Tuning a minibinder against a DUF3750 protein

The surface this binder covered was made mostly of loops, rich in aromatic and other greasy side chains, with exposed backbone available for hydrogen bonds. It belongs to a DUF3750 domain-containing protein from the Parcubacteria group. All structures and effects on binding here came from prediction, and none from laboratory tests.

Target sequence: MEFVKLFNKEKFQVFLLTCPATLPFAFWSHSWFVVNQRGQVSRWEIFLFQQKKHNKRWGHLHKDFYSPTRGLPIFVFAEDIPWQCVGLAGYLEGKKGSLAERVGDFVVDTPHNYPHCNNYYFSGPNSNSYTQWVIDHFPGCGLKLPTDAFGKDYQFAQPV

Starting binder: MKTADEEIADAIEEFKGKGPDEVVLGRLVVAPDDSPDDVYDRAWDAVDEEFGADNILMDANPGKEDGRLILYLALKYRKN

A model of the two together, with the target as the first chain:
Amino acid sequence: MEFVKLFNKEKFQVFLLTCPATLPFAFWSHSWFVVNQRGQVSRWEIFLFQQKKHNKRWGHLHKDFYSPTRGLPIFVFAEDIPWQCVGLAGYLEGKKGSLAERVGDFVVDTPHNYPHCNNYYFSGPNSNSYTQWVIDHFPGCGLKLPTDAFGKDYQFAQPV
Amino acid sequence: MKTADEEIADAIEEFKGKGPDEVVLGRLVVAPDDSPDDVYDRAWDAVDEEFGADNILMDANPGKEDGRLILYLALKYRKN
């Protein structure tokens, strides 16, 4: 998918991107959002590595840790490991007042609203639990994670 | 033959002898009655106890080798 050709600095866009999660047979996909707000582009994702263990605000949630179109390396701090292939699962776009604007605004506010920024488990909640949680707030938006996005069906515990 | 806990101990001993720009890699076999999440937690606790969480960078990824579930581990000293 030619993600760069879809970019439009006059619009509001939310891209749902995926890559293989790890070595070498990709049991799972990693997923993230790229939000474009009339040319202001930001990348939003959850992954295992925390830049500071005691950063209560963000935890495993990262903004712009990697460039928008780059997949995950095998290890965050091992510079010689090649980038993973990136796929486009779907995207939203529109003008001011659109669904794309509302979803984008929601994504950029997830440091305040996502309940599991400090919880990461390979079995869930993981990157796909986060992106699915966002999608679930917008029924009918049309964004859908692939079947190999393990953790997307993670059931967040609910009180009575 | 080595357990995940023995591999964790070995990685820690190797890491003690490394400089600030060096990476130590671990290969932790996840036993059938274990899980990658539990292996990761034990590794983190051991590394935190030995070095202090504020002094290290640690990352991990699951994978498979010959049908066995593996947790690949990487350790590096934190800059400043």

The 80-residue binder laid its sheet against target Phe75 and Phe77, and its second helix against target Phe122. A script chose mutations in the binder, each time building on the best design so far, the incumbent.

Leu57Ala/Asp59Glu changed the second strand. Leu57 had packed against target Phe49 and Phe77, while Asp59 touched target Phe75 and Phe77 and hydrogen-bonded to the Val76 backbone. The predicted effect on binding was a severe impairment. No reliable pose emerged, perhaps because alanine left a gap or glutamate overshot the backbone.

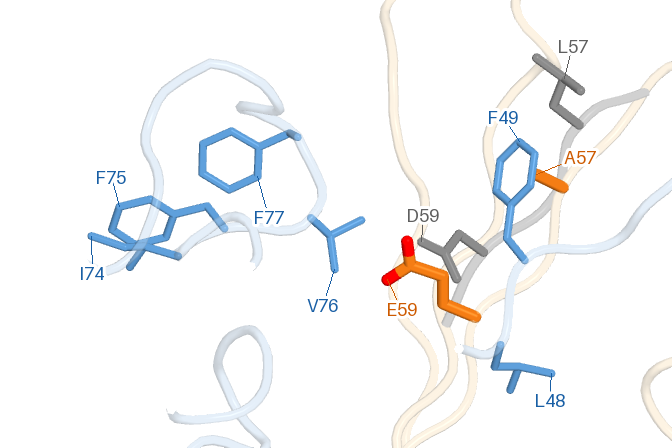
Leu57Ala/Asp59Glu near target Phe49, Val76 and Phe77, with old side chains gray, new ones orange and target residues blue. Each close-up shows one of several predicted models, with close polar atoms joined by dashes; the discussion ignores those that don't recur across predictions.

Asp37Val/Lys76Val replaced a lysine resting on target Phe77 and a helix aspartate that touched target Tyr121 and Phe122, hydrogen-bonding to the Phe122 and Ser123 backbone and the Ser123 side chain. The variant was predicted to bind far less strongly. Its placement was uncertain, and valine's inability to make those side-chain bonds was one plausible cause.

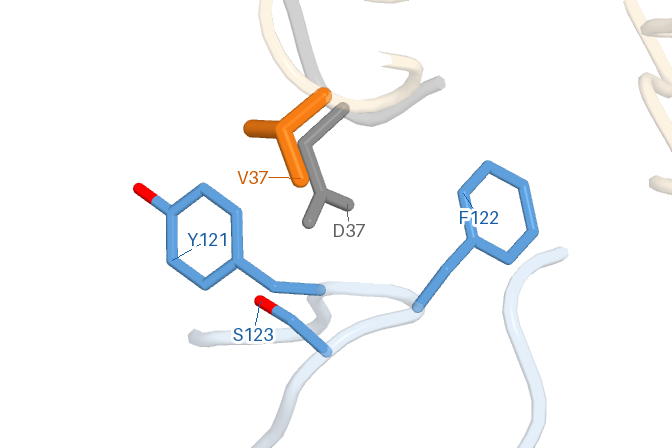
Asp37Val on the incumbent's pose, beside target Tyr121, Phe122 and Ser123.

In Tyr40Arg/Asp41Phe, the tyrosine had packed against target Leu48 and Phe122, and the aspartate had only grazed target Tyr121. This design was expected to bind much less avidly than the incumbent. It had no convincing pose; arginine may have suited the greasy patch poorly.

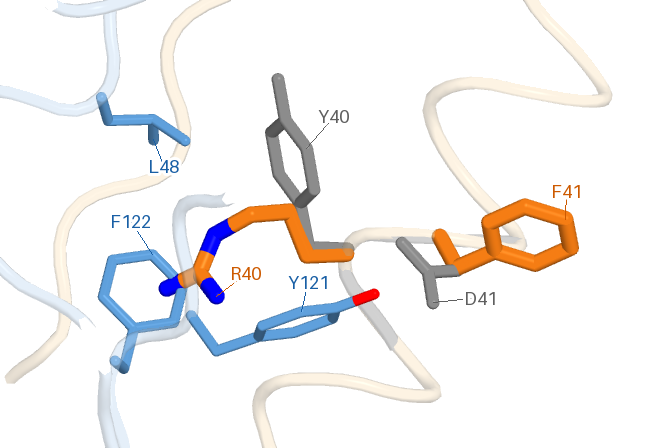
Tyr40Arg/Asp41Phe on the incumbent's pose, near target Leu48, Tyr121 and Phe122.

Asp37Ser/Tyr40Arg altered both the hydrogen bonds around target Ser123 and the ring against target Leu48. With the pair introduced, predicted affinity fell steeply. No contacts could be trusted, and either the short serine or the charged arginine could have been responsible.

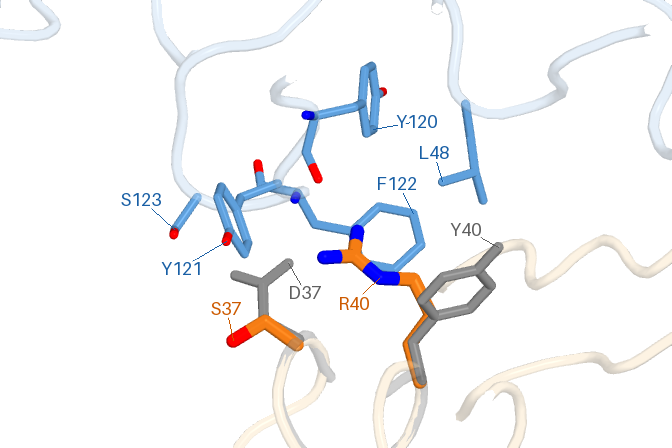
Asp37Ser/Tyr40Arg on the incumbent's pose, near target Leu48, Phe122 and Ser123.

Pro36Tyr/Asp41Lys exchanged a proline touching target Phe122 and the aspartate near target Tyr121. It made the modelled binder stickier and became the incumbent. Tyr36 reached target Trp28 as well as Phe122, and binder Lys64 gained a backbone hydrogen bond with target Leu23. Lys41 made no steady contact, so bridging two aromatic rings was the likelier benefit, though neither mutation was tried alone.

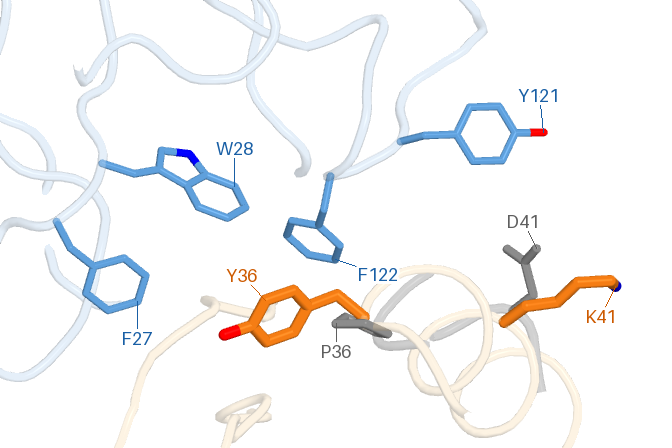
Pro36Tyr/Asp41Lys near target Trp28, Tyr121 and Phe122.

Tyr40Phe/Asn61Lys removed the hydroxyl from the ring against target Leu48 and Phe122, and replaced an asparagine bonded to the target Ile74 backbone. The result was a computed improvement in binding, and both mutations were carried forward. Phe40 kept its partners, while Lys61 kept the bond and added packing against target Ala21, Leu23 and Ile74. Lysine's long carbon stem and polar tip plausibly suited this mixed site.

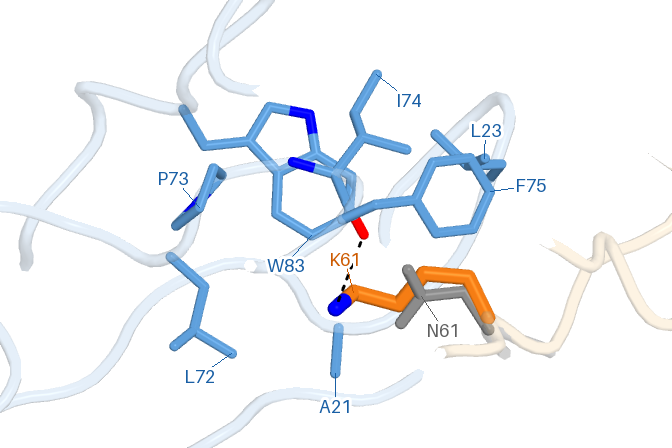
Asn61Lys near target Ala21, Leu23 and Ile74.

Met58Tyr/Pro62Ile changed a methionine skimming target Phe49 and Phe77, and a proline that packed against target Thr22, Trp28 and Phe122 and shared a backbone bond with Leu23. The variant was predicted to bind less strongly and was dropped. Both new residues kept those contacts, but binder Tyr36 lost target Trp28, possibly nudged away by the branched isoleucine.

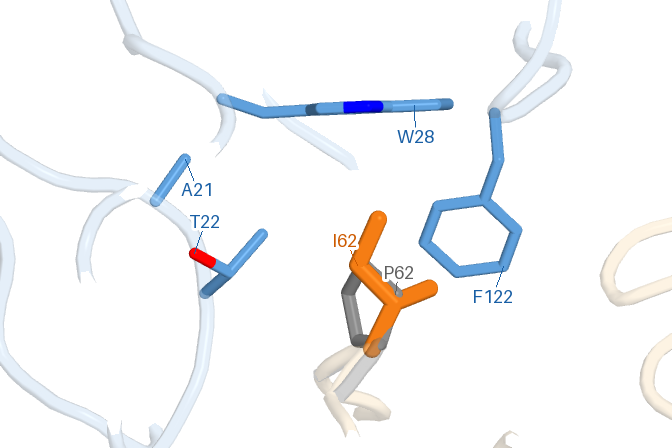
Pro62Ile near target Thr22, Trp28 and Phe122.

Phe40Tyr/Met58Lys restored the hydroxyl beside target Leu48 and Phe122 and swapped the same peripheral methionine. It was predicted to bind more avidly than the incumbent, which it replaced. Tyr40 now also packed against target Tyr120 and hydrogen-bonded to its backbone, while Lys58 stayed peripheral. Binder Lys41, Trp44 and Lys61 gained contacts with target Tyr121, Leu48 and Thr22, respectively. The hydroxyl may have helped seat the helix, although the starting tyrosine had lacked this bond.

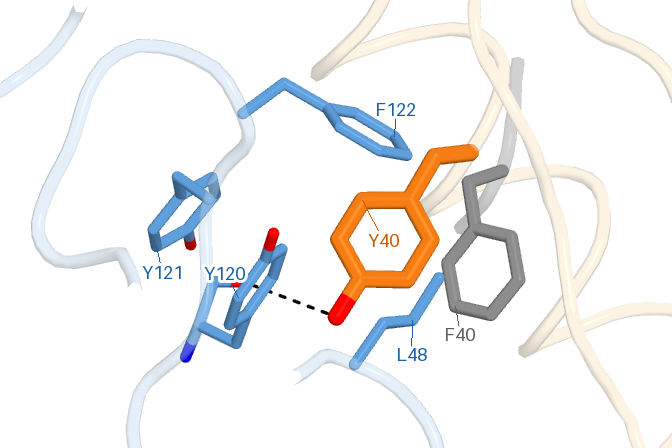
Phe40Tyr near target Leu48, Tyr120 and Phe122.

Leu25Arg/Asp37Gly replaced a leucine on target Phe75 and the aspartate bonded to target Ser123. With these mutations, computed affinity dropped sharply. The complex was unresolved. Glycine offered no side chain for bonding, and arginine may have brought an unwelcome charge to a greasy spot.

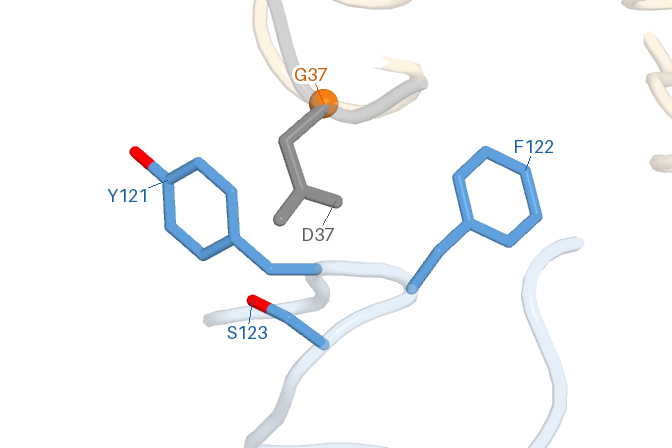
Asp37Gly on the incumbent's pose, beside target Tyr121, Phe122 and Ser123.

Asp59Glu/Lys61Leu changed two residues bonded to target backbone: the aspartate at Val76, and the lysine, by now, at both Pro73 and Ile74. The modelled binder became far less sticky and had no dependable pose. Leucine lacks a polar tip, but the recurring glutamate was equally suspect.

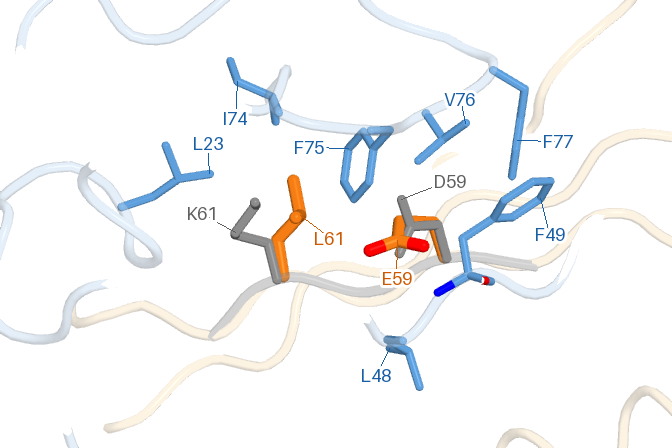
Asp59Glu/Lys61Leu on the incumbent's pose, near target Leu23, Ile74 and Val76.

Asp38Asn/Glu49Arg altered two helix residues with no steady target contact. For predicted binding it was a wash, and the incumbent stayed. Neither replacement engaged the target, which likely explained the tolerance, though binder Lys61 lost its contact with target Thr22.

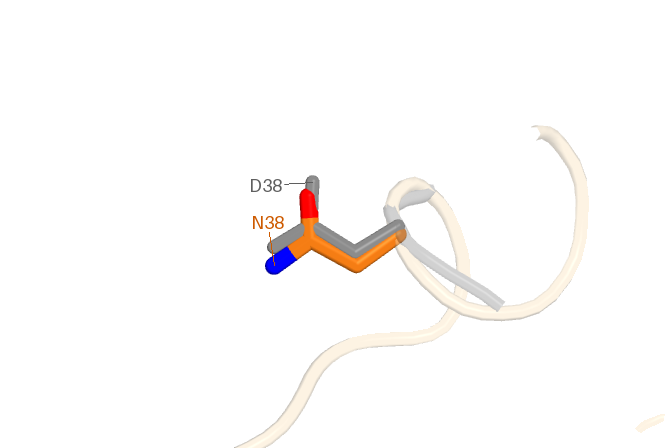
Asp38Asn, with no target residue close enough to draw.

Asp59Lys/Ala60Gly reversed the charge beside the target Val76 backbone and trimmed an alanine that brushed target Leu48, Phe75 and Phe122. The variant was computed to bind much less strongly, with no credible pose. Lysine cannot accept hydrogen bonds through its side chain as aspartate does, and glycine may have loosened the strand.

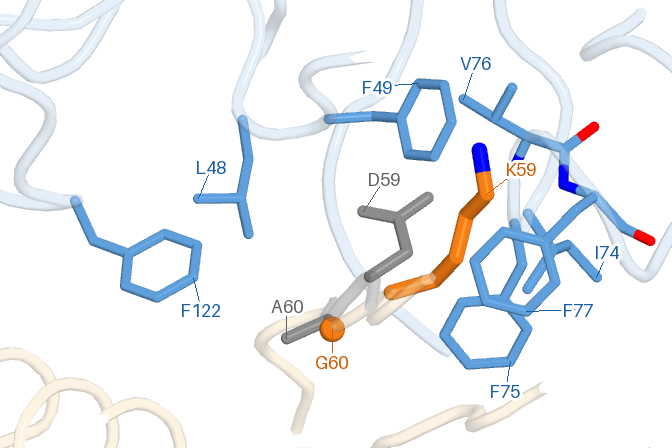
Asp59Lys/Ala60Gly on the incumbent's pose, near target Phe75, Val76 and Phe122.

Leu57Val/Lys61Glu shortened the leucine on target Phe49 and Phe77 and replaced the lysine bonded to target Pro73 and Ile74. It was expected to bind far less avidly than the incumbent. Its position was unsettled. Glutamate cannot donate hydrogen bonds to backbone carbonyls, and valine may have fallen short of the rings.

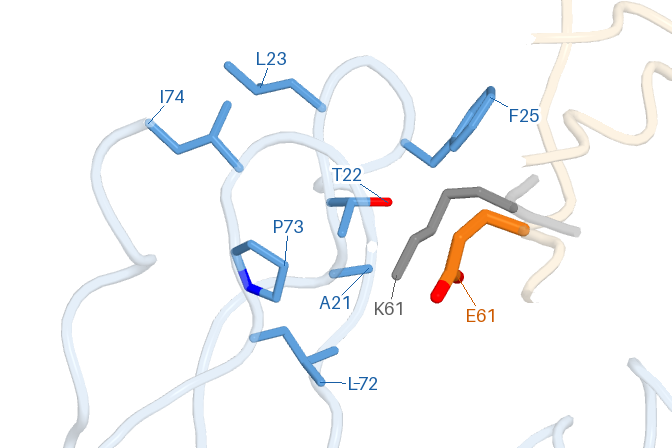
Lys61Glu near target Leu23, Pro73 and Ile74.

Ala53Phe/Lys61Leu enlarged a binder loop residue that just reached target Lys53, and again replaced the lysine beside target Ile74. Predicted affinity plunged, and no pose was trustworthy. A second steep loss with Leu61 suggested that this position needed a hydrogen-bond donor, although the bulky phenylalanine could have contributed.

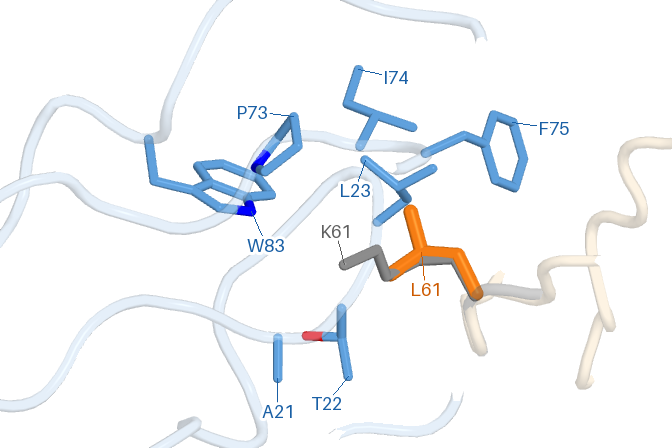
Lys61Leu on the incumbent's pose, near target Leu23, Pro73 and Ile74.

Tyr72Glu/Leu75Gln changed the third strand, where the tyrosine lay against target Leu23 and Phe75 and the leucine lightly touched target Phe77. The binder was predicted to be much less sticky, with no reliable placement. These polar replacements may have disrupted the interface or the binder's own fold.

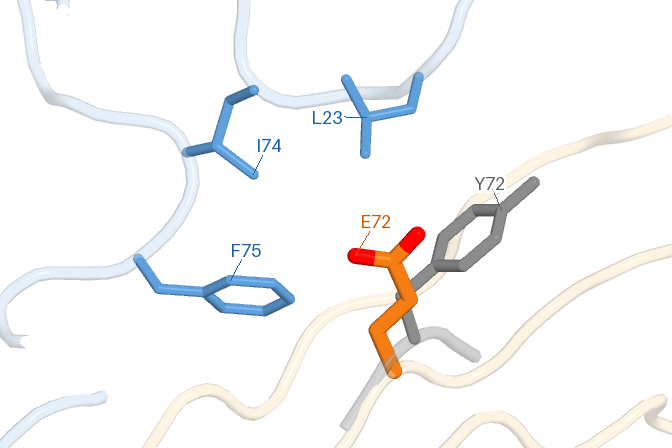
Tyr72Glu on the incumbent's pose, near target Leu23, Ile74 and Phe75.

Pro62Ile/Tyr72Phe replaced the proline against target Thr22, Trp28 and Phe122, and removed the hydroxyl from the ring on target Leu23 and Phe75. The modelled result was a large impairment of binding, with no convincing pose. Ile62 had accompanied a milder loss earlier, so the hydroxyl may have mattered, but the known contacts did not explain how.

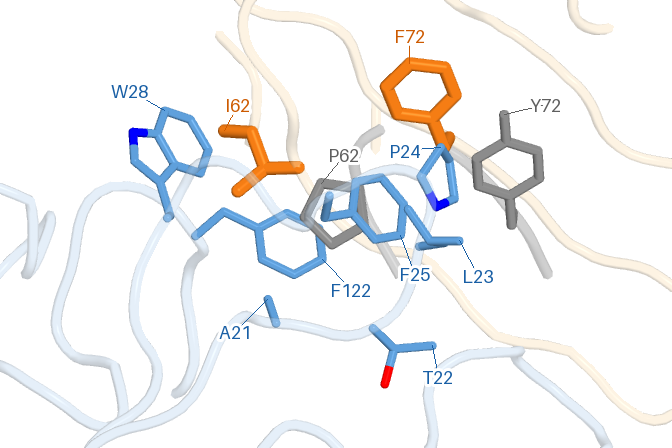
Pro62Ile/Tyr72Phe near target Leu23, Trp28 and Phe122.

Asp37Gln/Lys41Pro exchanged the aspartate bonded to target Phe122 and Ser123 and the lysine now resting on target Tyr121. The variant was predicted to bind far less strongly, and its pose was uncertain. Glutamine is longer and uncharged, and proline may have kinked the helix.

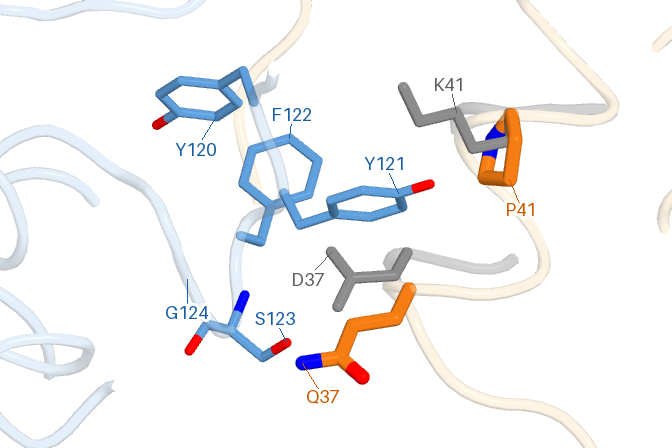
Asp37Gln/Lys41Pro on the incumbent's pose, near target Tyr121, Phe122 and Ser123.

The best design overall was the incumbent established by Phe40Tyr/Met58Lys. It differed from the start by Pro36Tyr/Asp41Lys/Met58Lys/Asn61Lys and was predicted to bind far better, with a confidently modelled interface.

Final binder: MKTADEEIADAIEEFKGKGPDEVVLGRLVVAPDDSYDDVYKRAWDAVDEEFGADNILKDAKPGKEDGRLILYLALKYRKN

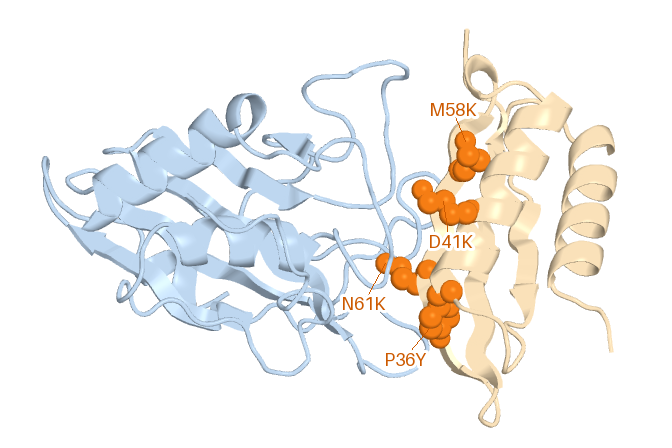
The final complex, with the target pale blue, the binder pale orange and side chains that differ from the start as orange spheres.

The predictions favored a binder that covered this target's aromatic rings while hydrogen-bonding to its loop backbones. On the binder's helix, that meant tyrosine at 36 to bridge target Trp28 and Phe122, aspartate at 37 for target Ser123, and a ring at 40, preferably tyrosine to reach target Tyr120. On the sheet, it meant Leu25, Leu57 and Tyr72 covering target Phe75 and Phe77 between them, with Pro62 against target Trp28. It also meant a short acid at 59 for target Val76 and a long hydrogen-bond donor at 61 for target Pro73 and Ile74.

Mutations always came in pairs, so these individual preferences remain inferences. The predictions argued against replacing Asp37 or Asp59, shrinking Leu57, putting leucine or glutamate at 61, or adding charge at 25, 40 or 72. Binder positions 38 and 49, away from the interface, appeared to leave room for change.